Substitutions in a minibinder against the ribonuclease P protein component

Target, the ribonuclease P protein component from Acidobacteriota: MEFAGRFRAARQGDHVVPECPPRPLSDRASGLDIRIWARPGATLPLLLVNASRKQGRAVHRNLFRRRVRMAFLAVLRSTPEFAPFSGVLWVRPARGVQGGCNLPYAEIEAHLSAALRRWMAR

Starting binder: MSEEEKKFLEKAEGMKEDEVSDIARNVTYGSPEIKNARTGKELREVLEKDPELLKALAAIAAD

Here is the predicted structure of the unmutated complex.
Amino acid sequence: MEFAGRFRAARQGDHVVPECPPRPLSDRASGLDIRIWARPGATLPLLLVNASRKQGRAVHRNLFRRRVRMAFLAVLRSTPEFAPFSGVLWVRPARGVQGGCNLPYAEIEAHLSAALRRWMAR
Amino acid sequence: MSEEEKKFLEKAEGMKEDEVSDIARNVTYGSPEIKNARTGKELREVLEKDPELLKALAAIAAD
């Protein structure tokens, strides 16, 4: 299983505005764009999951948001080194990939874990 | 408050209820009060009380 997502290793500090990743991780099998940035002073993470109307009907978009939320919480519970994460995690289907809201749960979970691991390793 | 944040608040107040619902659903963890907003005016009120959420949403909208 190949994972790809758009993310950026960002320095912790006074960043309160997201920086766009300088390059996408272009693996069509992944289907996700993931961005992470710091929230100085925060004690809890913020999860943003965008699913534009181009991605399908509301019920499918809401299911995607719920799957990402479930995967995010599962990753945090299973990986103690992620417990201090209090930044912003922004997830959306990758551009140009139709049906990105249909990504299998296991792939969503793996992508989130990989992105958080890269963020925490900074 | 930044100009981006002011612009987002103005945009939020003019949103239709289905747009507000999408924004609230996009915020899937870390800000439970946003689910109480059904109108653009209510969304603006929630964001005015949650500066960190407003900053994040405004930054995403500006890109």
């Amino acid at each position: 299983m190949e994972f790809a997502g758009r993310f950026r290793a960002a320095r912790q500090g006074d960043h309160v505005v997201p920086e766009c990743p300088p390059r996408p991780l272009s693996d069509r099998a992944s289907g996700l764009d993931i961005r992470i940035w710091a929230r100085p002073g925060a004690t809890l993470p913020l999860l943003l999951v965008n699913a534009s109307r181009k991605q399908g009907r509301a019920v499918h978009r809401n299911l995607f948001r719920r799957r990402v939320r479930m995967a995010f919480l599962a990753v945090l519970r299973s990986t103690p080194e992620f417990a201090p994460f209090s930044g912003v995690l922004w997830v959306r289907p990758a551009r140009g990939v139709q049906g990105g809201c249909n990504l299998p749960y296991a792939e969503i979970e793996a992508h989130l874990s990989a992105a958080l691991r890269r963020w925490m390793a900074r | 408050m930044s100009e981006e944040e002011k612009k987002f608040l103005e945009k939020a107040e003019g949103m239709k209820e289905d747009e507000v619902s999408d924004i609230a659903r996009n915020v899937t963890y870390g800000s439970p009060e946003i689910k109480n907003a059904r109108t653009g005016k209510e969304l603006r009120e929630v964001l005015e009380k949650d500066p960190e959420l407003l900053k994040a949403l405004a930054a995403i909208a500006a890109d």

All structures and binding effects described here were computed, and none was measured in a laboratory.

Step 1. Predicted effect on affinity, Gly30→Asn/Leu53→Ile/Ala56→Asn: strongly detrimental. Binder Leu53 had rested on target Leu46, while binder Gly30 and Ala56 had grazed the same hydrophobic patch. Larger, polar side chains may have fitted poorly there, but the variant could not be placed reliably, so the cause stayed open.

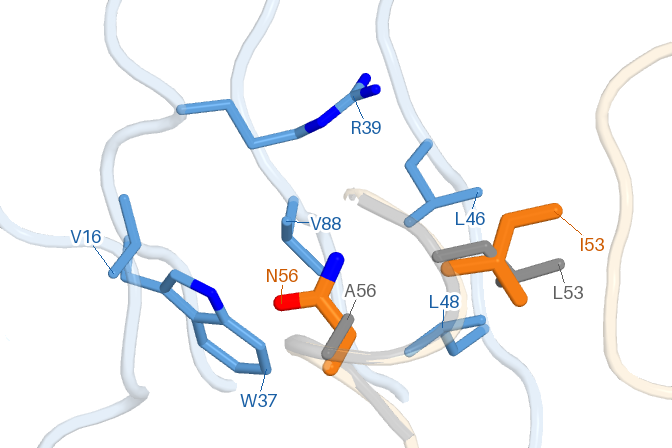
Ala56→Asn and Leu53→Ile overlaid on the earlier pose, with old side chains gray, new ones orange and target residues, including Trp37, Leu46 and Leu48, blue. Dashes in these pictures mark polar contacts in a single prediction; the text goes by what most predictions agree on, which may be fewer bonds.

Step 2. When we introduced Glu19→Ile/Thr28→Trp/Tyr29→Phe, what we saw was much looser predicted binding. In the binder's loop, Trp28 kept the backbone pairing with target Leu47 but lacked threonine's additional hydrogen bond to it, and Phe29 lost its own pairing. Binder Ile19 made no lasting contact. The binder shifted and gave up its salt bridges to target Arg53, perhaps displaced by the bulky tryptophan.

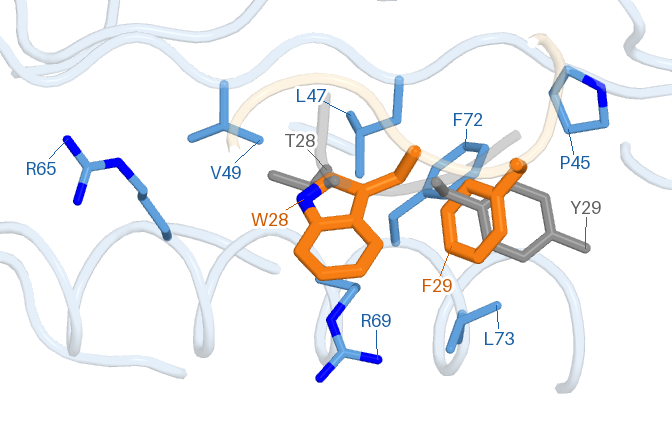
Tyr29→Phe and Thr28→Trp beside target Leu47, Arg69, Phe72 and Leu73.

Step 3. Regarding the target, the Arg25→Lys/Asn26→Asp variant was predicted to be about as good a binder as the working design. In binder helix 2, Asp26 preserved the backbone pairing with target Val49, hydrogen-bonded to target Asn50 and formed a salt bridge with target Arg65. Binder Lys25 missed target Asn62. The new charge pair came with no net gain, and the variant was not kept.

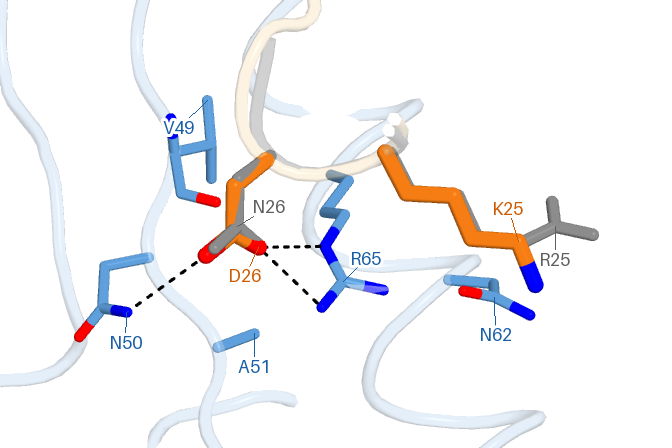
Asn26→Asp and Arg25→Lys near target Val49, Asn50, Asn62 and Arg65.

Step 4. Effect on affinity, Arg25→Lys: none expected. Lysine lay against target Asn62 and Arg65 as arginine had, suggesting that either long, flexible side chain could serve. The working design stayed unchanged.

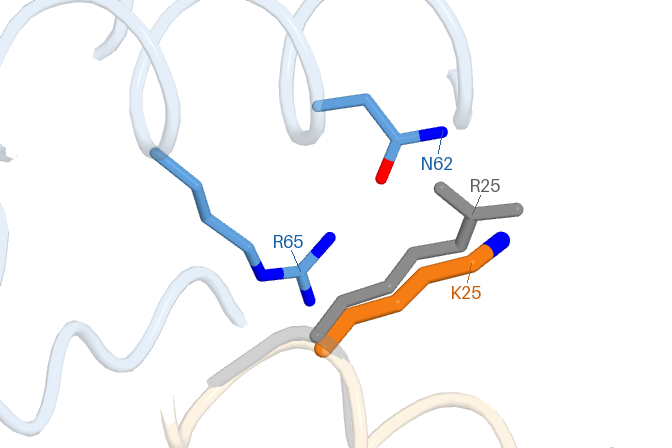
Arg25→Lys with target Asn62 and Arg65.

Step 5. When we introduced Lys55→Phe, modelled binding held steady. The lysine, in binder helix 5, had made no stable contact, whereas the ring reached target Pro22. This peripheral hydrophobic contact apparently added little, and the substitution was set aside.

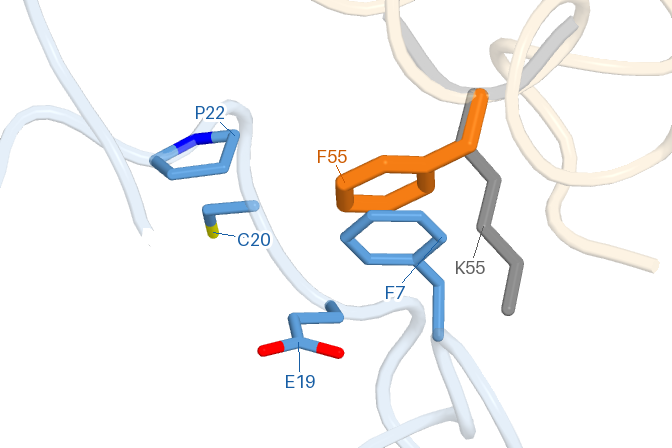
Lys55→Phe near target Phe7, Cys20 and Pro22, with the old binder overlaid on the new pose.

Step 6. The Asp18→Tyr/Tyr29→Val/Gly30→Phe variant was predicted to be a far worse binder than the working design. It removed an acid paired with target Arg53 and a ring lying on target Pro45, Leu47 and Leu73, and it added bulk to the loop. No dependable complex emerged, and any of these changes could have been responsible.

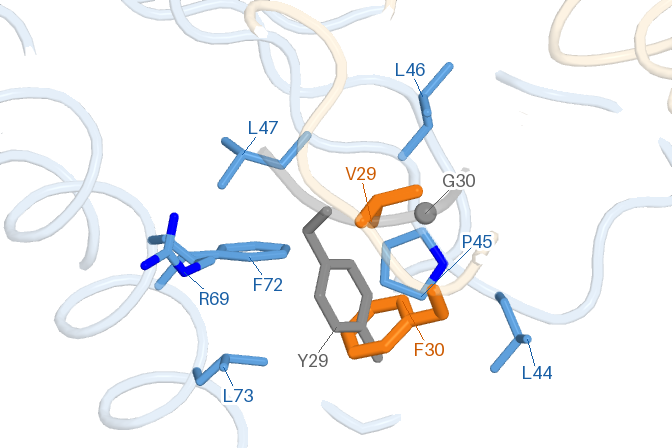
Tyr29→Val and Gly30→Phe beside target Pro45, Leu46, Leu47 and Leu73.

Step 7. Computed effect on affinity, Ile60→Trp: detrimental. The isoleucine in binder helix 5 had sat among target Trp37, Leu48 and Trp90. Tryptophan left target Trp37 to binder Ala56 and extended to target Val49, Asn50 and Arg92. The wider contact did not explain the loss, though the compact aliphatic side chain may have fitted better.

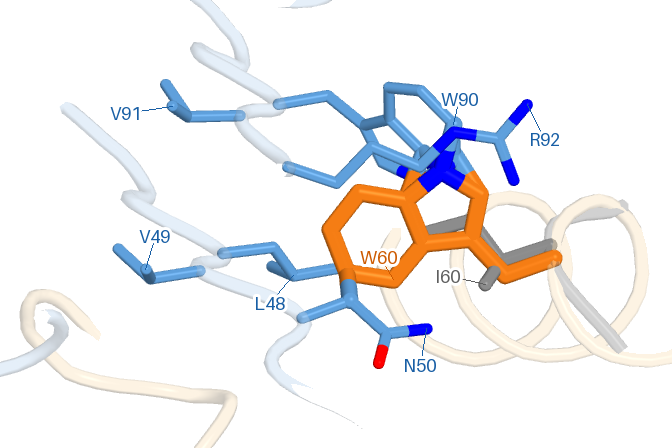
Ile60→Trp near target Leu48, Asn50, Trp90 and Arg92, with the old binder overlaid on the new pose.

Step 8. When we introduced Asp22→Leu/Val27→Leu/Lys55→Met, predicted binding became much looser. Binder Asp22 had formed salt bridges with target Arg53, Arg61 and Arg65, and binder Val27 had leaned on target Leu48. Losing the acid or crowding the loop seemed likelier causes than changing the unengaged binder Lys55, but there was no trustworthy pose to check.

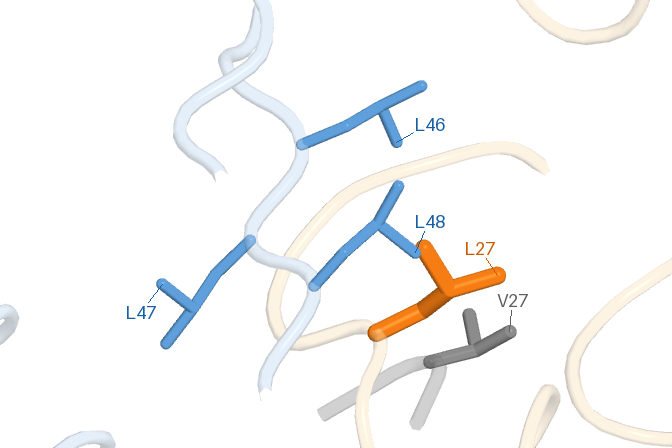
Val27→Leu beside target Leu46, Leu47 and Leu48.

Step 9. Against this target, the Gly30→Trp variant was modelled as a far worse binder than the working design. The glycine had only brushed target Pro45 and Leu46, yet replacing it alone left no credible binding mode. The loop probably needed either the clearance or the backbone freedom that glycine provides, consistent with steps 1 and 6.

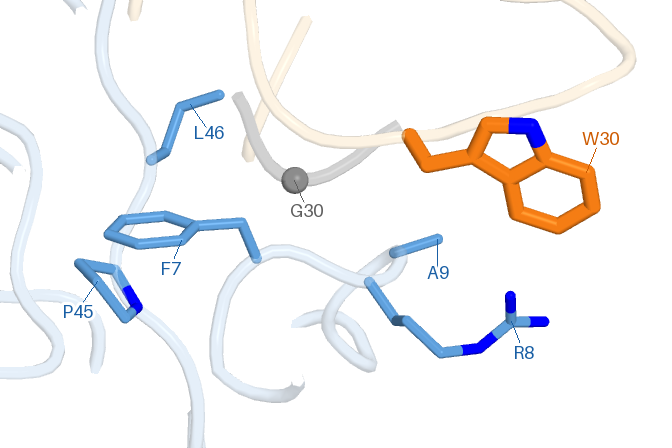
Gly30→Trp near target Phe7, Arg8, Pro45 and Leu46.

Step 10. Predicted effect on affinity, Glu13→Asp/Asp63→Gln: beneficial. The binder's terminal aspartate had scarcely reached target Arg35, whereas glutamine settled on target Trp90 as the pose shifted. Binder position 13, in helix 1, remained out of contact. A longer, neutral side chain may have suited the aromatic surface, although neither substitution was tested alone. This variant became the working design.

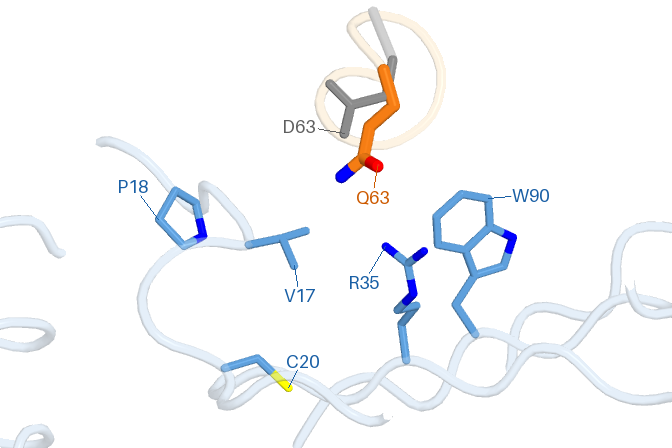
Asp63→Gln near target Arg35 and Trp90.

Step 11. When we introduced Arg25→Thr/Lys55→Tyr, we saw looser computed binding. Binder Thr25 still met target Arg65 but not Asn62, and binder Tyr55 found target Pro18. In the shifted pose, binder Asp22 lost its salt bridge to target Arg61. New contacts from binder Ala56 to target Val88 and from binder Gln63 to target Arg35 apparently did not compensate.

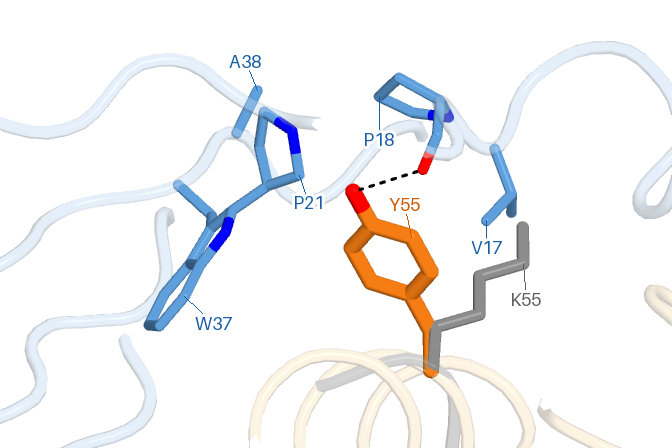
Lys55→Tyr near target Pro18, Pro21 and Trp37, with the old binder overlaid on the new pose.

Step 12. The Asn26→Val/Gly30→Asn/Ile60→Leu variant was expected to bind far worse than the working design. Valine could not supply asparagine's side-chain hydrogen bond to target Arg65, leucine reshaped the side chain facing target Trp90, and the loop again lost its glycine. The complex was too uncertain to separate these effects, though step 9 made the glycine a suspect.

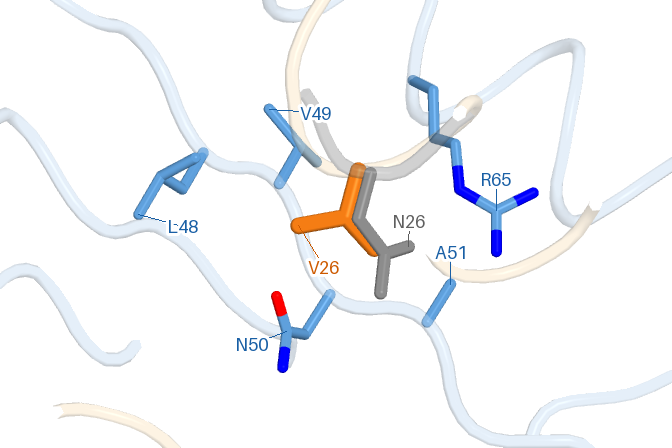
Asn26→Val overlaid on the earlier pose, beside target Val49, Asn50 and Arg65.

Step 13. Modelled effect on affinity, Arg25→Lys/Ser31→Val/Ala59→Met: beneficial. Binder Val31 and Met59 brought hydrophobic groups just within reach of target Leu46 and Trp37, respectively. Binder Lys25 retained target Arg65 but not Asn62, and binder Thr28 stopped packing against target Arg69. Since lysine alone had been neutral earlier, the other substitutions may have mattered more, but their faint contacts explained little. All three entered the working design.

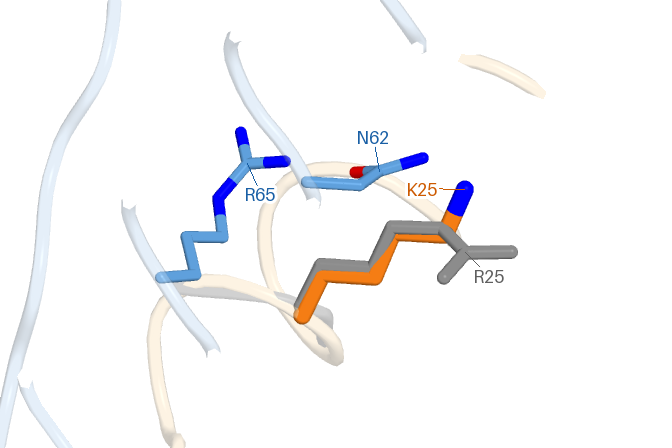
Arg25→Lys beside target Asn62 and Arg65.

Step 14. When we introduced Ala56→Gly, what we saw was tighter predicted binding. Alanine had skimmed target Trp37, Leu46 and Leu48, whereas the glycine backbone hydrogen-bonded to target Trp90. Removing the methyl group seemingly let helix 5 reseat: binder Asp50 gained a salt bridge to target Arg39, binder Glu52 a hydrogen bond to target Trp37, and binder Thr28 packing against target Leu47. The salt bridges from binder Asp18 to target Arg53 and binder Asp22 to target Arg61 were lost, as was binder Asn26's packing against target Val49. The glycine was carried forward.

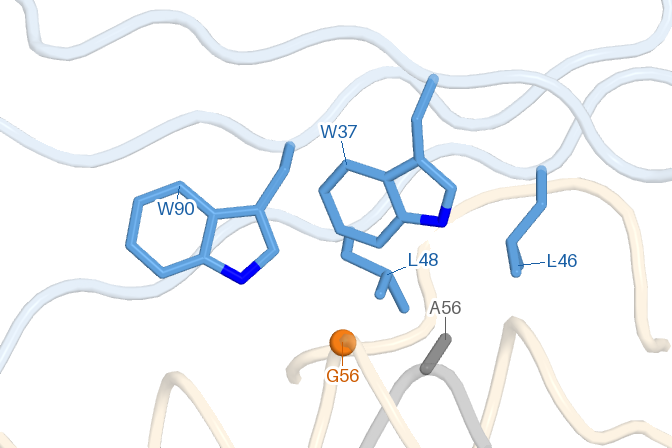
Ala56→Gly among target Trp37, Leu46, Leu48 and Trp90.

Step 15. Regarding the target, the Asp50→Gln/Lys55→Met variant was predicted to be a worse binder than the working design. The salt bridge to target Arg39 became a hydrogen bond, and binder Glu52 now bonded to target Trp37 through its backbone instead of its side chain. Binder Met55 kept target Trp37 and added Pro18 and Pro22, but the weakened polar pairings may have outweighed that packing.

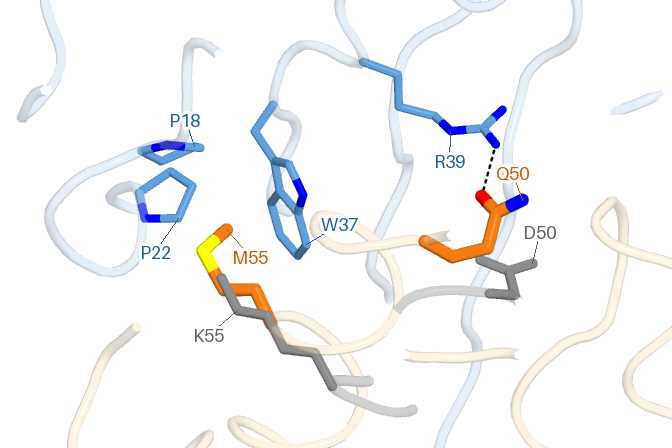
Lys55→Met and Asp50→Gln near target Pro18, Pro22, Trp37 and Arg39.

Step 16. Effect on affinity, Glu10→Asp/Ala24→Ile/Met59→Ala: none expected. Binder positions 10 and 24 stayed clear of the target, while binder Ala59 kept target Trp90 and lost Trp37. Methionine's reach therefore looked dispensable in this combination. The working design was retained.

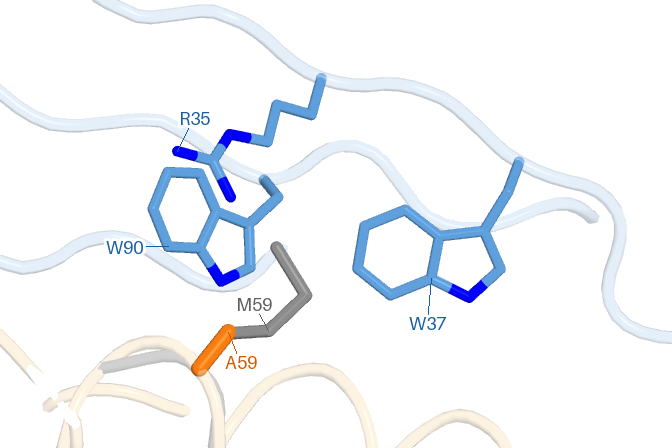
Met59→Ala beside target Arg35, Trp37 and Trp90.

Step 17. When we introduced Asp22→His/Leu53→Gly/Lys55→Arg, modelled binding loosened greatly. Binder Asp22 by now hardly touched target Arg53, while binder Leu53 and Lys55 had covered target Leu46 and Trp37, respectively. Glycine could have both removed a hydrophobic contact and destabilized helix 5, but no reliable pose supported a firm explanation.

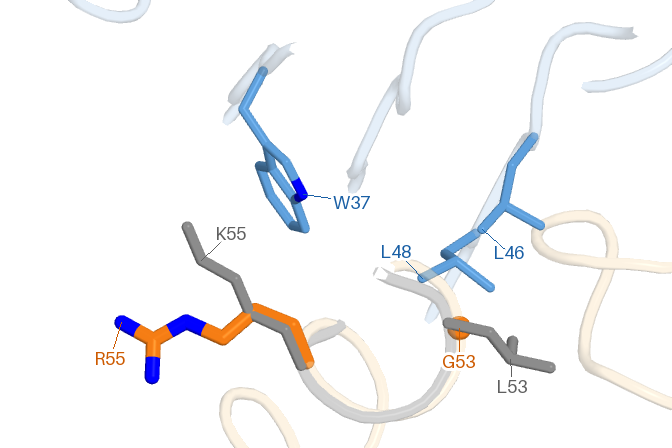
Lys55→Arg and Leu53→Gly overlaid on the earlier pose, near target Trp37, Leu46 and Leu48.

Step 18. The Lys25→Thr/Tyr29→Lys variant was computed to be a worse binder than the working design. Binder Lys29 kept the backbone pairing and its contact with target Leu73, but lost the ring's packing against target Pro45, Leu47 and Phe72. Binder Thr25 barely reached target Arg65. Hydrogen bonds from the side chains of binder Asn26 and Thr28 also disappeared. A charged chain was probably a poor replacement for a ring in this hydrophobic site, though threonine may have contributed.

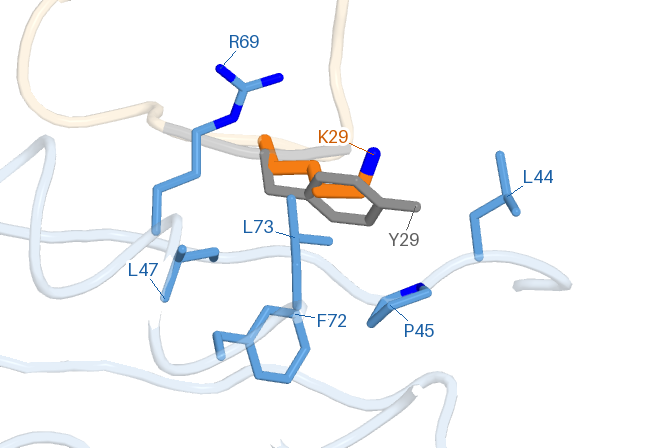
Tyr29→Lys among target Pro45, Leu47, Phe72 and Leu73.

Step 19. Predicted effect on affinity, Lys25→Arg/Tyr29→Pro/Lys55→Arg: strongly detrimental. The binder moved, its positions 25 and 29 disengaged, and hydrogen bonds to target Leu47, Val49 and Arg65 were lost. Proline has no backbone NH and plausibly disrupted the strand pairing. New contacts from binder Gly30, Pro32 and Arg55 to target Arg39, Leu44 and Ala10, respectively, did not appear to replace it.

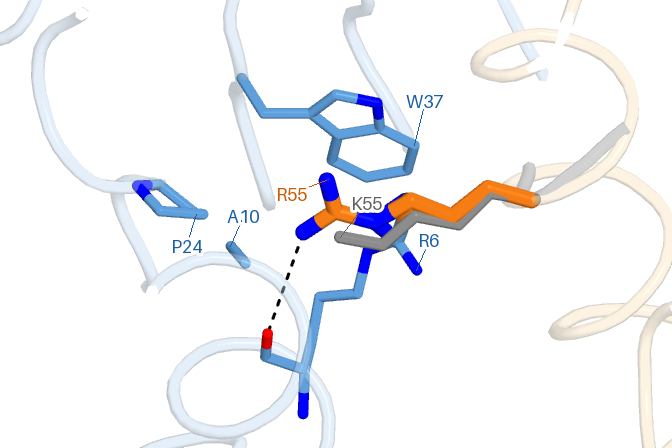
Lys55→Arg near target Ala10 and Trp37, with the old binder overlaid on the new pose.

The best design was the working design from step 14, carrying Glu13→Asp/Arg25→Lys/Ser31→Val/Ala56→Gly/Ala59→Met/Asp63→Gln. It was predicted to bind far better than the start, with a confidently modelled interface.

Final binder: MSEEEKKFLEKADGMKEDEVSDIAKNVTYGVPEIKNARTGKELREVLEKDPELLKGLAMIAAQ

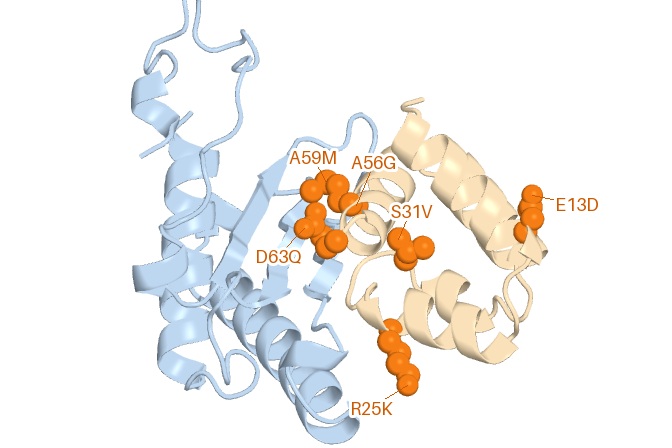
The final complex, with the target pale blue, the binder pale orange and side chains that differ from the start as orange spheres.

The predictions favored a binder whose residues 26 to 29 paired with the target strand at Leu47 and Val49. Position 26 took asparagine or aspartate facing target Arg65, Val27 covered target Leu48, Thr28 offered its hydroxyl to the target backbone, and Tyr29 laid a ring against target Pro45, Leu47, Phe72 and Leu73. Lysine or arginine at binder position 25 and glycine at 30 flanked this segment.

Around helix 5, they favored an acid at binder position 50 for target Arg39, Glu52 for target Trp37, aliphatic side chains at 53 and 60, and glycine at 56 to bring the backbone to target Trp90. Binder Gln63, which arrived with another substitution, finished hydrogen-bonded to target Arg92. The predictions argued against tryptophan at binder position 30 or 60, and disfavored every combination that altered binder Val27, Thr28, Tyr29, Gly30, Leu53 or Asp22, although the last had little contact by the end. Extra packing from binder position 55 against the target's peripheral prolines never came with a predicted gain.